The target was a DUF5751 domain-containing protein from Stygiolobus, or possibly a single domain of it. Its site combined a helical surface, a neighbouring β-strand and the loop between them. The binder was a nanobody, numbered here sequentially along its chain rather than by an antibody scheme. All structures and outcomes were computational predictions, and none was tested experimentally.

Target sequence: MKALLVLVAMKDENLEKTFRKVFADVRSSGSKKAFINVISEQPFHKVVDYIREPMLDNIDIGYELFLWKRDDIAKVVEENSKKEFDGVLLYCDSENRVLIEKLFSQLPNNIRANLLKDNCRNPSV

Starting nanobody, the first baseline: QVQLVESGGGLVQVGGSLRLSCVVSGSISSTAWLGWYRQAPGKRREMVADILNPGITIYAGSVKGRFTISRDNAKKTSYLQMNNVKPEDTGVYYCRLDDGGDYWGQGTQVTVSS

Structure prediction before any mutation:
Amino acid sequence: MKALLVLVAMKDENLEKTFRKVFADVRSSGSKKAFINVISEQPFHKVVDYIREPMLDNIDIGYELFLWKRDDIAKVVEENSKKEFDGVLLYCDSENRVLIEKLFSQLPNNIRANLLKDNCRNPSV
Amino acid sequence: QVQLVESGGGLVQVGGSLRLSCVVSGSISSTAWLGWYRQAPGKRREMVADILNPGITIYAGSVKGRFTISRDNAKKTSYLQMNNVKPEDTGVYYCRLDDGGDYWGQGTQVTVSS
């Protein structure tokens, strides 16, 4: 069983809701492992505070979560380009869309070809 | 009632390895988070790693691939394995327990020398 790459860049107030969607999407993919990369300018303990409850509700799924600053895009690309993934999931708000699109475009073709969900587009509702 | 005692800090050469341990006295919920934070001189304390169980971990991206957090619930112990250490890893490392309460150890110094 292979892993998913998850990229998240959201305002703080939307992180809890977004992570509940992430976990639902991971479950529907059939994967039991996710490498989740969150890009934020907030102190990391505040990011964790927003996502703790969704993570507690989904303890049956294996996650490795990595917290990054916006200046770390090149490092995010470098570290994840060394791995193989069965799928990629993207989550962002409008403020962070350009950031996530830039990051994703710099990943190798074999990773980009496995885009399963792009939740960076303006939602219809 | 809950006390956290860190150990394993010290001097380590750039590129070297060090293992920190945190023993928790008292009861630990299986849903409690055990974490490691660090504070460099003149900087704010920052999260390094956090673990709920062997399958759920959180890391600062700056330590990805170099540090590993783990826990042994039978021994009430959290571990931080630090590999390929860098000068920027220098600081006081604090153990944290978050079970609805918020508990901290007194810290252990890690100094990375060239």

At the outset, the nanobody's CDR2 ran alongside the target strand, making backbone hydrogen bonds with Tyr63, Leu65 and Leu67. Its framework rested against target Phe44 and His45, while its Asp50 and Asp98 formed salt bridges with target Arg52.

The first candidate put tyrosine in place of Ile58 in CDR2, and predicted binding was far weaker. The isoleucine had nestled among target Val48, Met55, Leu65 and Leu67, where helix meets strand. With tyrosine, no reliable bound arrangement emerged, suggesting that this hydrophobic hollow could not accommodate a large ring with a polar tip.

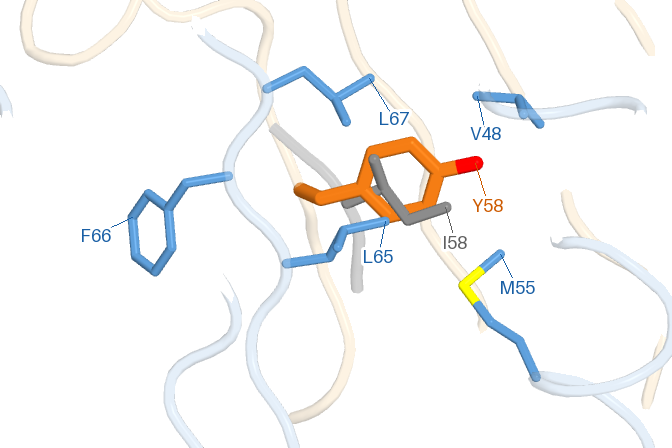
Tyrosine in place of binder Ile58 near target Val48, Met55, Leu65 and Leu67, with the old side chain gray, the new one orange and the target blue. Throughout, dashed lines are the polar contacts of just the one model drawn; the text follows the consensus of the predictions, so the two can differ.

With phenylalanine in place of Arg96 and glycine in place of Asp98, both in CDR3, predicted binding was essentially unchanged. Phe96 lay against target Arg52, removing a like-charge pairing, but Gly98 gave up the salt bridge to that arginine. Binder Lys64 also lost its hydrogen bond to target Asn80. Gains and losses may have cancelled, and the baseline stayed.

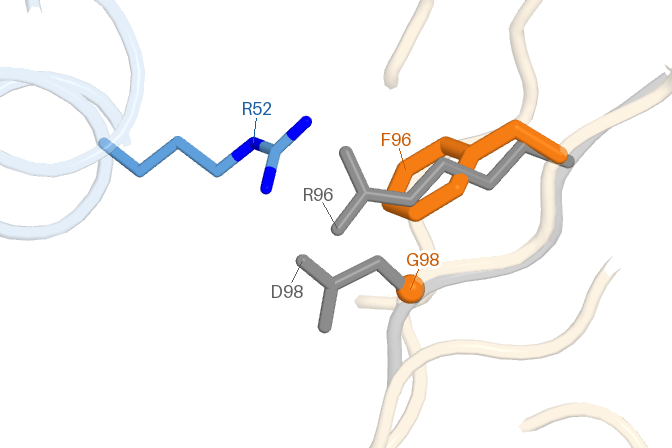
Phenylalanine in place of binder Arg96 and glycine in place of Asp98, beside target Arg52.

Serine in place of Asp50, together with lysine in place of Leu52, made a poorer predicted binder. In CDR2, Ser50 lost the salt bridge to target Arg52, while Lys52 still touched target Leu56 but brought a charge to a nonpolar partner. Binder Trp33 also left Arg52, and binder Met47 exchanged target Phe44 and Leu67 for Val48. Either replacement could have been responsible.

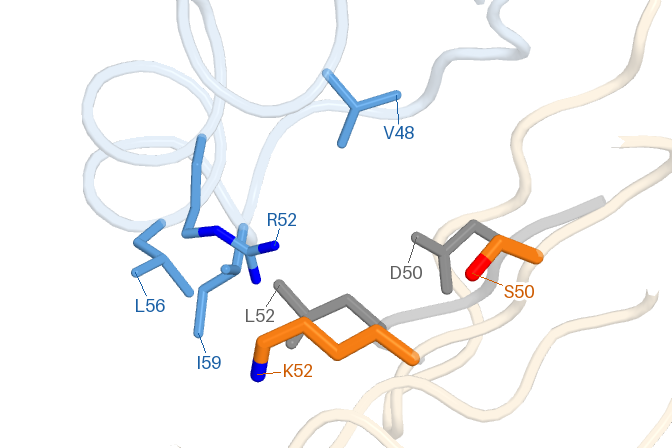
Lysine in place of binder Leu52 and serine in place of Asp50, with target Val48, Arg52, Leu56 and Ile59.

A candidate with phenylalanine in place of Trp33 and leucine in place of Gly55 outperformed the baseline in silico by a wide margin. In CDR1, the smaller ring stayed on target Met55 but left Arg52. In CDR2, Leu55 kept the backbone bond to target Tyr63 and added a side chain that covered loop residues Asp60 and Gly62. Binder Thr31 now reached target Leu56, and binder Asn53 hydrogen-bonded to the backbone of target Ile59, although the Asp50 salt bridge disappeared. A closer fit around the loop was a plausible explanation, but neither replacement was tested alone. Both entered the new baseline.

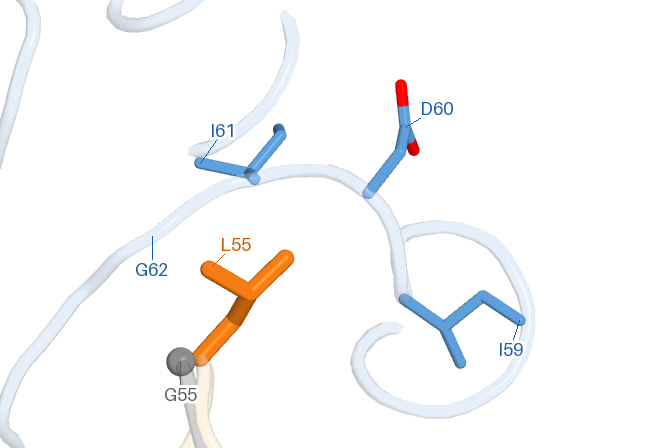
Leucine in place of binder Gly55, beside target Ile59, Asp60, Ile61 and Gly62.

Valine in place of both Ile56 and Ile58 was expected to reduce affinity. Binder Val56 still met target Ile59 and Tyr63, but Val58 retained only Leu65 and Leu67 on the strand, falling short of Val48 and Met55 on the helix. The binder's Asn53 hydrogen bond was also lost. The shorter side chains probably left this hydrophobic region underfilled.

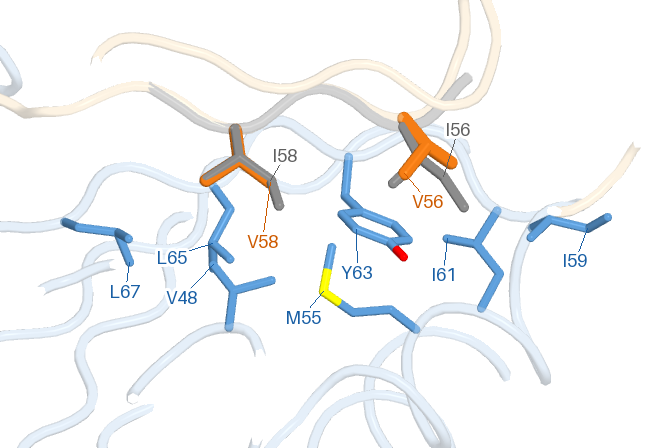
Valine in place of binder Ile56 and Ile58, among target Val48, Met55, Ile59, Tyr63, Leu65 and Leu67.

Tyrosine in place of Leu52, paired with tryptophan in place of Tyr59, left the nanobody much less likely to bind, by the model. Tyr52 touched target Ile59 as well as Leu56, and Trp59 preserved the strand pairing and the contact with target Phe66. Elsewhere, however, binder Thr31, Tyr37 and Met47 lost target Leu56, His45 and Val48, respectively, with Met47 moving to Leu67. The bulkier rings may have shifted the nanobody away from the helix.

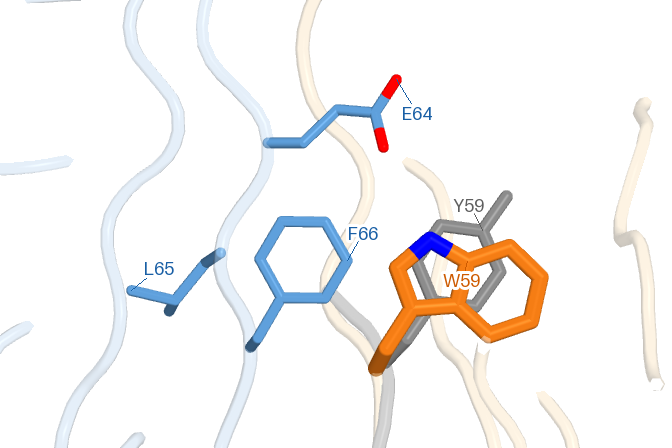
Tryptophan in place of binder Tyr59, beside target Glu64, Leu65 and Phe66.

Predicted binding was far weaker with alanine in place of Thr31 and phenylalanine in place of Leu52. Ala31 traded contact with target Leu56 for a backbone hydrogen bond to Arg52, and Phe52 spread from target Leu56 onto Ile59. At the target loop, binder Asn53 lost its hydrogen bond and binder Leu55 left Gly62. A ring at position 52 had again accompanied a large decline, hinting at crowding, though again alongside another replacement.

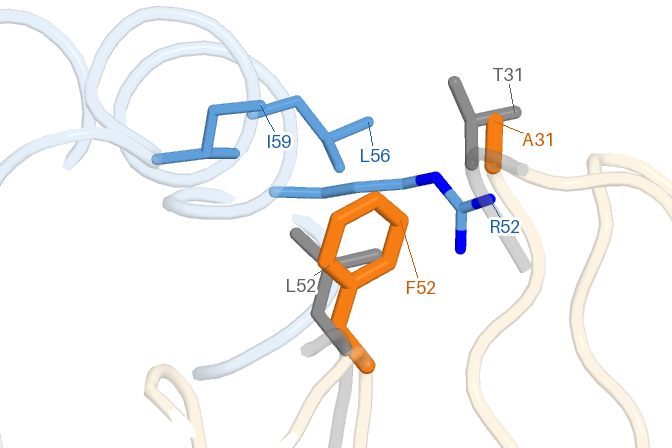
Phenylalanine in place of binder Leu52 and alanine in place of Thr31, with target Arg52, Leu56 and Ile59.

The candidate carrying aspartate in place of Thr57 and arginine in place of Tyr59 underperformed badly in silico. Both residues kept their backbone bonds to the target strand, and Arg59 added a salt bridge to target Glu64 while staying on Phe66. Yet the binder lost the Asn53 hydrogen bond and its contacts with target Val48 and Gly62. Aspartate is poorly suited to β-strands, and an exposed salt bridge often contributes little, which might explain the result.

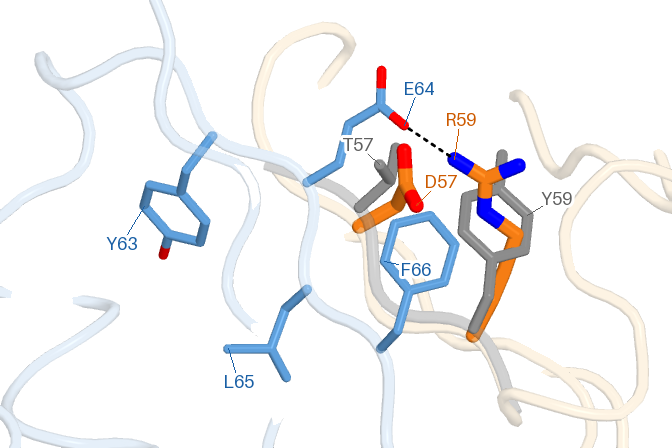
Arginine in place of binder Tyr59 and aspartate in place of Thr57, along target Tyr63, Glu64, Leu65 and Phe66.

Glutamate in place of Ile56, on its own, produced a much poorer predicted binder. The isoleucine had sat against target Ile59 and Tyr63, whereas the variant could not be placed on the target with confidence. Burying a carboxylate in such nonpolar surroundings would probably be costly.

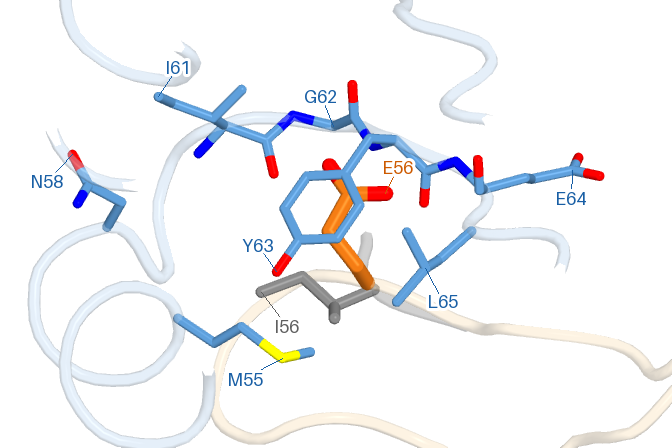
Glutamate in place of binder Ile56, laid onto the earlier design's pose near target Met55, Asn58, Ile61, Tyr63 and Leu65.

Arginine in place of Leu55 and phenylalanine in place of Tyr59 left predicted binding about level, so the baseline was retained. Arg55 kept the backbone bond to target Tyr63 and exchanged contact with Asp60 and Gly62 for a hydrogen bond to the backbone of Ile59, which binder Asn53 no longer made. Phe59 reproduced the tyrosine's contacts, suggesting that the hydroxyl was dispensable.

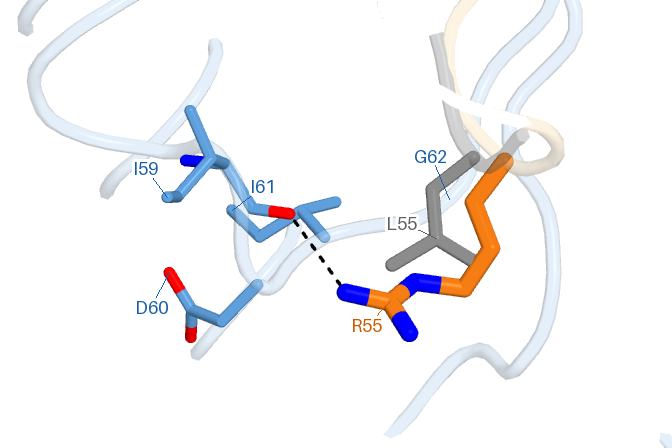
Arginine in place of binder Leu55, beside target Ile59, Asp60, Ile61 and Gly62.

Tryptophan in place of Ile56, combined with isoleucine in place of Tyr59, was expected to reduce affinity sharply. The original residues had contacted target Ile59, Tyr63 and Phe66 and helped pair the strands, but the variant yielded no dependable complex. Tryptophan may have been too large for its space, and losing the ring against Phe66 could also have contributed.

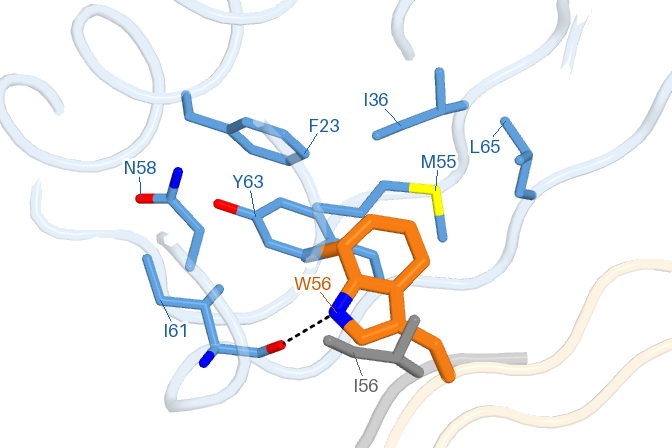
Tryptophan in place of binder Ile56, with target Phe23, Ile36, Met55, Ile61, Tyr63 and Leu65.

With leucine in place of both Ile56 and Ile58, the nanobody was far less likely to bind, by the model. The isoleucines had fitted between the target's helix and strand, whereas the leucine variant found no convincing position. Leucine matches isoleucine in size and is similarly hydrophobic, but branches farther from the backbone. Shape, or isoleucine's preference for strands, therefore seemed to matter at one or both positions.

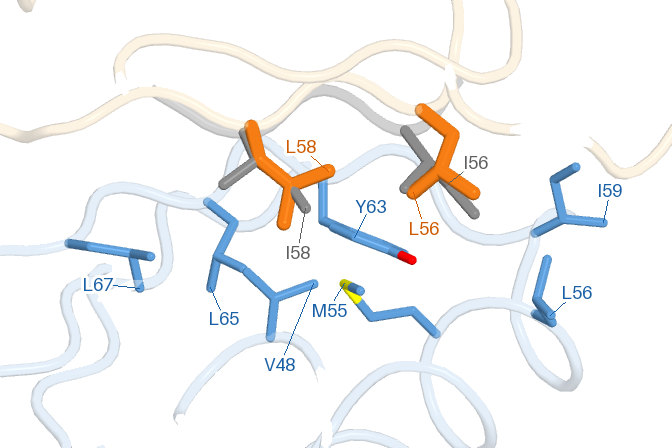
Leucine in place of binder Ile56 and Ile58, among target Val48, Met55, Leu56, Ile59, Tyr63, Leu65 and Leu67.

Asparagine in place of Thr31 gave stronger predicted binding and was carried forward. Like threonine, this CDR1 residue rested on target Leu56, and the only other difference was that binder Leu55 left target Gly62. The contacts did not explain the improvement.

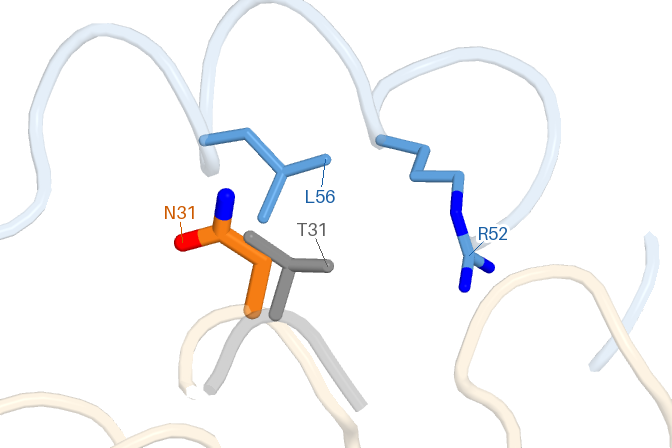
Asparagine in place of binder Thr31, near target Arg52 and Leu56.

A candidate with isoleucine in place of Asn53 underperformed in silico. This CDR2 residue now lay against target Ile59 instead of hydrogen-bonding to its backbone. Binder Leu55 lost target Asp60, although binder Asn31 gained a backbone bond to target Arg52. The loop's backbone apparently suited a polar partner better than a hydrophobic one.

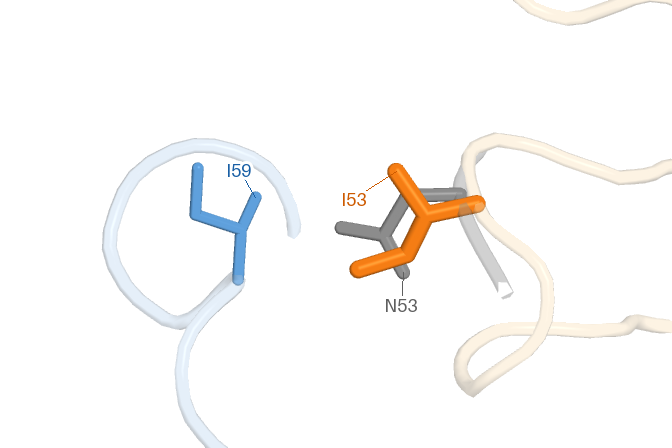
Isoleucine in place of binder Asn53, beside target Ile59.

Valine in place of Asn31 and isoleucine in place of Phe33 made a poorer predicted binder. Val31 stayed on target Leu56, but Ile33 only grazed Arg52 and Met55, both of which the phenylalanine contacted in this baseline. The binder also lost target Val48 and Asp60. Removing the ring's broad face from the helix was a plausible cause, though the valine may have shared the blame.

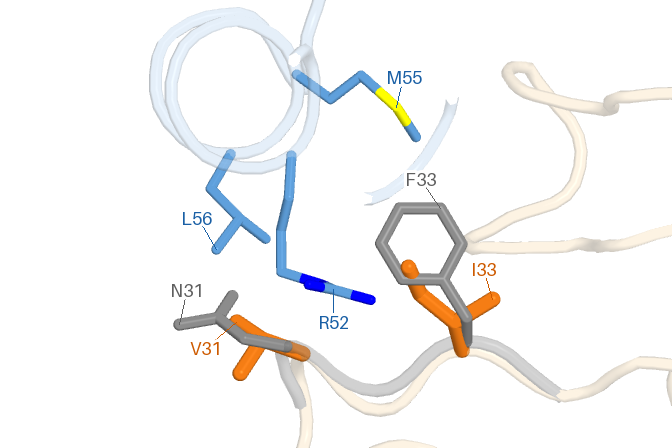
Isoleucine in place of binder Phe33 and valine in place of Asn31, with target Arg52, Met55 and Leu56.

Methionine in place of Ile56 was expected to reduce affinity greatly. It retained target Ile59 and Tyr63 and even reached Met55, but the binder lost the Asn53 hydrogen bond and its contacts with target Val48 and Asp60. Binder Lys64 also came close to the like charge of target Lys83. A long, flexible side chain seemingly seated CDR2 less well than compact isoleucine did.

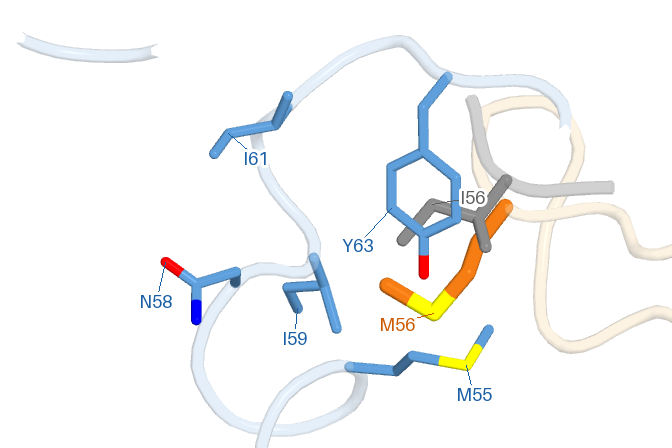
Methionine in place of binder Ile56, among target Met55, Asn58, Ile59, Ile61 and Tyr63.

Serine in place of Ala32 in CDR1, with lysine in place of Gly100 in CDR3, gave stronger predicted binding, and both were kept. Neither new residue touched the target consistently, and previously only Gly100 had brushed Arg52. However, binder Asn31, Phe33 and Leu52 gained target Ile59, Leu56 and Met55, respectively, and binder Asp98 was no longer near the like charge of target Asp49. The benefit was probably indirect and could not be assigned to either replacement.

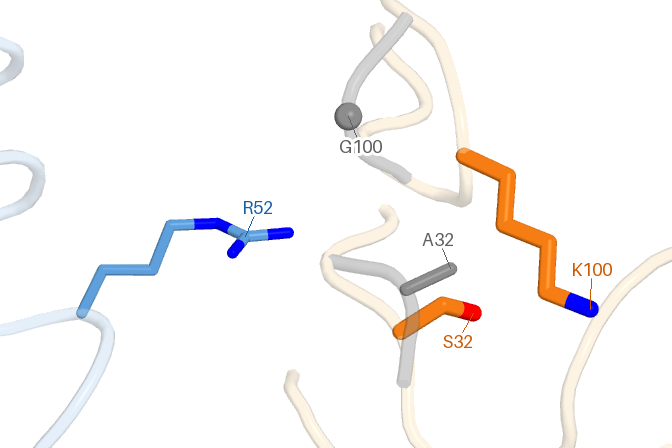
Lysine in place of binder Gly100 and serine in place of Ala32, with target Arg52.

That candidate was the best overall, carrying Asn31, Ser32, Phe33, Leu55 and Lys100. It was a far better predicted binder than the starting nanobody, with a confidently modelled interface.

Final sequence: QVQLVESGGGLVQVGGSLRLSCVVSGSISSNSFLGWYRQAPGKRREMVADILNPLITIYAGSVKGRFTISRDNAKKTSYLQMNNVKPEDTGVYYCRLDDKGDYWGQGTQVTVSS

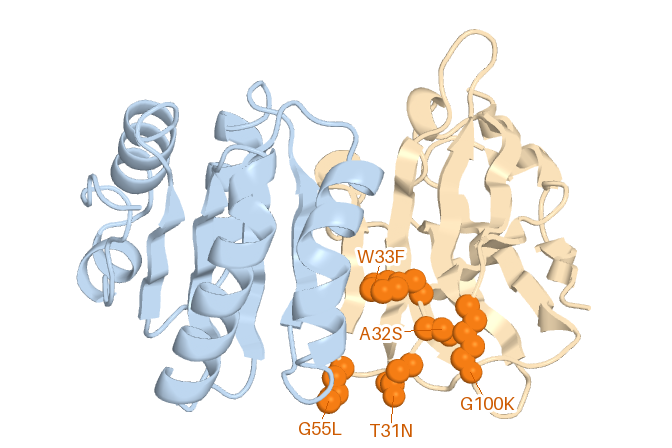
The whole final complex, with the target pale blue, the binder pale orange and side chains that differ from the start as orange spheres.

Overall, the predictions favored a CDR2 paired with the target strand from Tyr63 to Leu67 and anchored by isoleucines: binder Ile56 against target Ile59 and Tyr63, and binder Ile58 among target Val48, Met55, Leu65 and Leu67. Every candidate that altered either fared worse, even with other hydrophobic residues. Along the strand, they favored keeping binder Thr57, with tyrosine or phenylalanine at binder position 59 against target Phe66.

On the target helix, the preferred design offered Phe33 and Leu52 to Met55 and Leu56, and retained the Asp98 salt bridge to Arg52 and the framework contacts around Phe44. At the target loop, the model favored a hydrogen-bonding Asn53, with Asn31 nearby and leucine, or possibly arginine, at binder position 55. It argued against charge or altered shape at the isoleucine anchors and, less certainly because the replacements were paired, against rings or lysine at binder position 52 and charged residues at 57 and 59.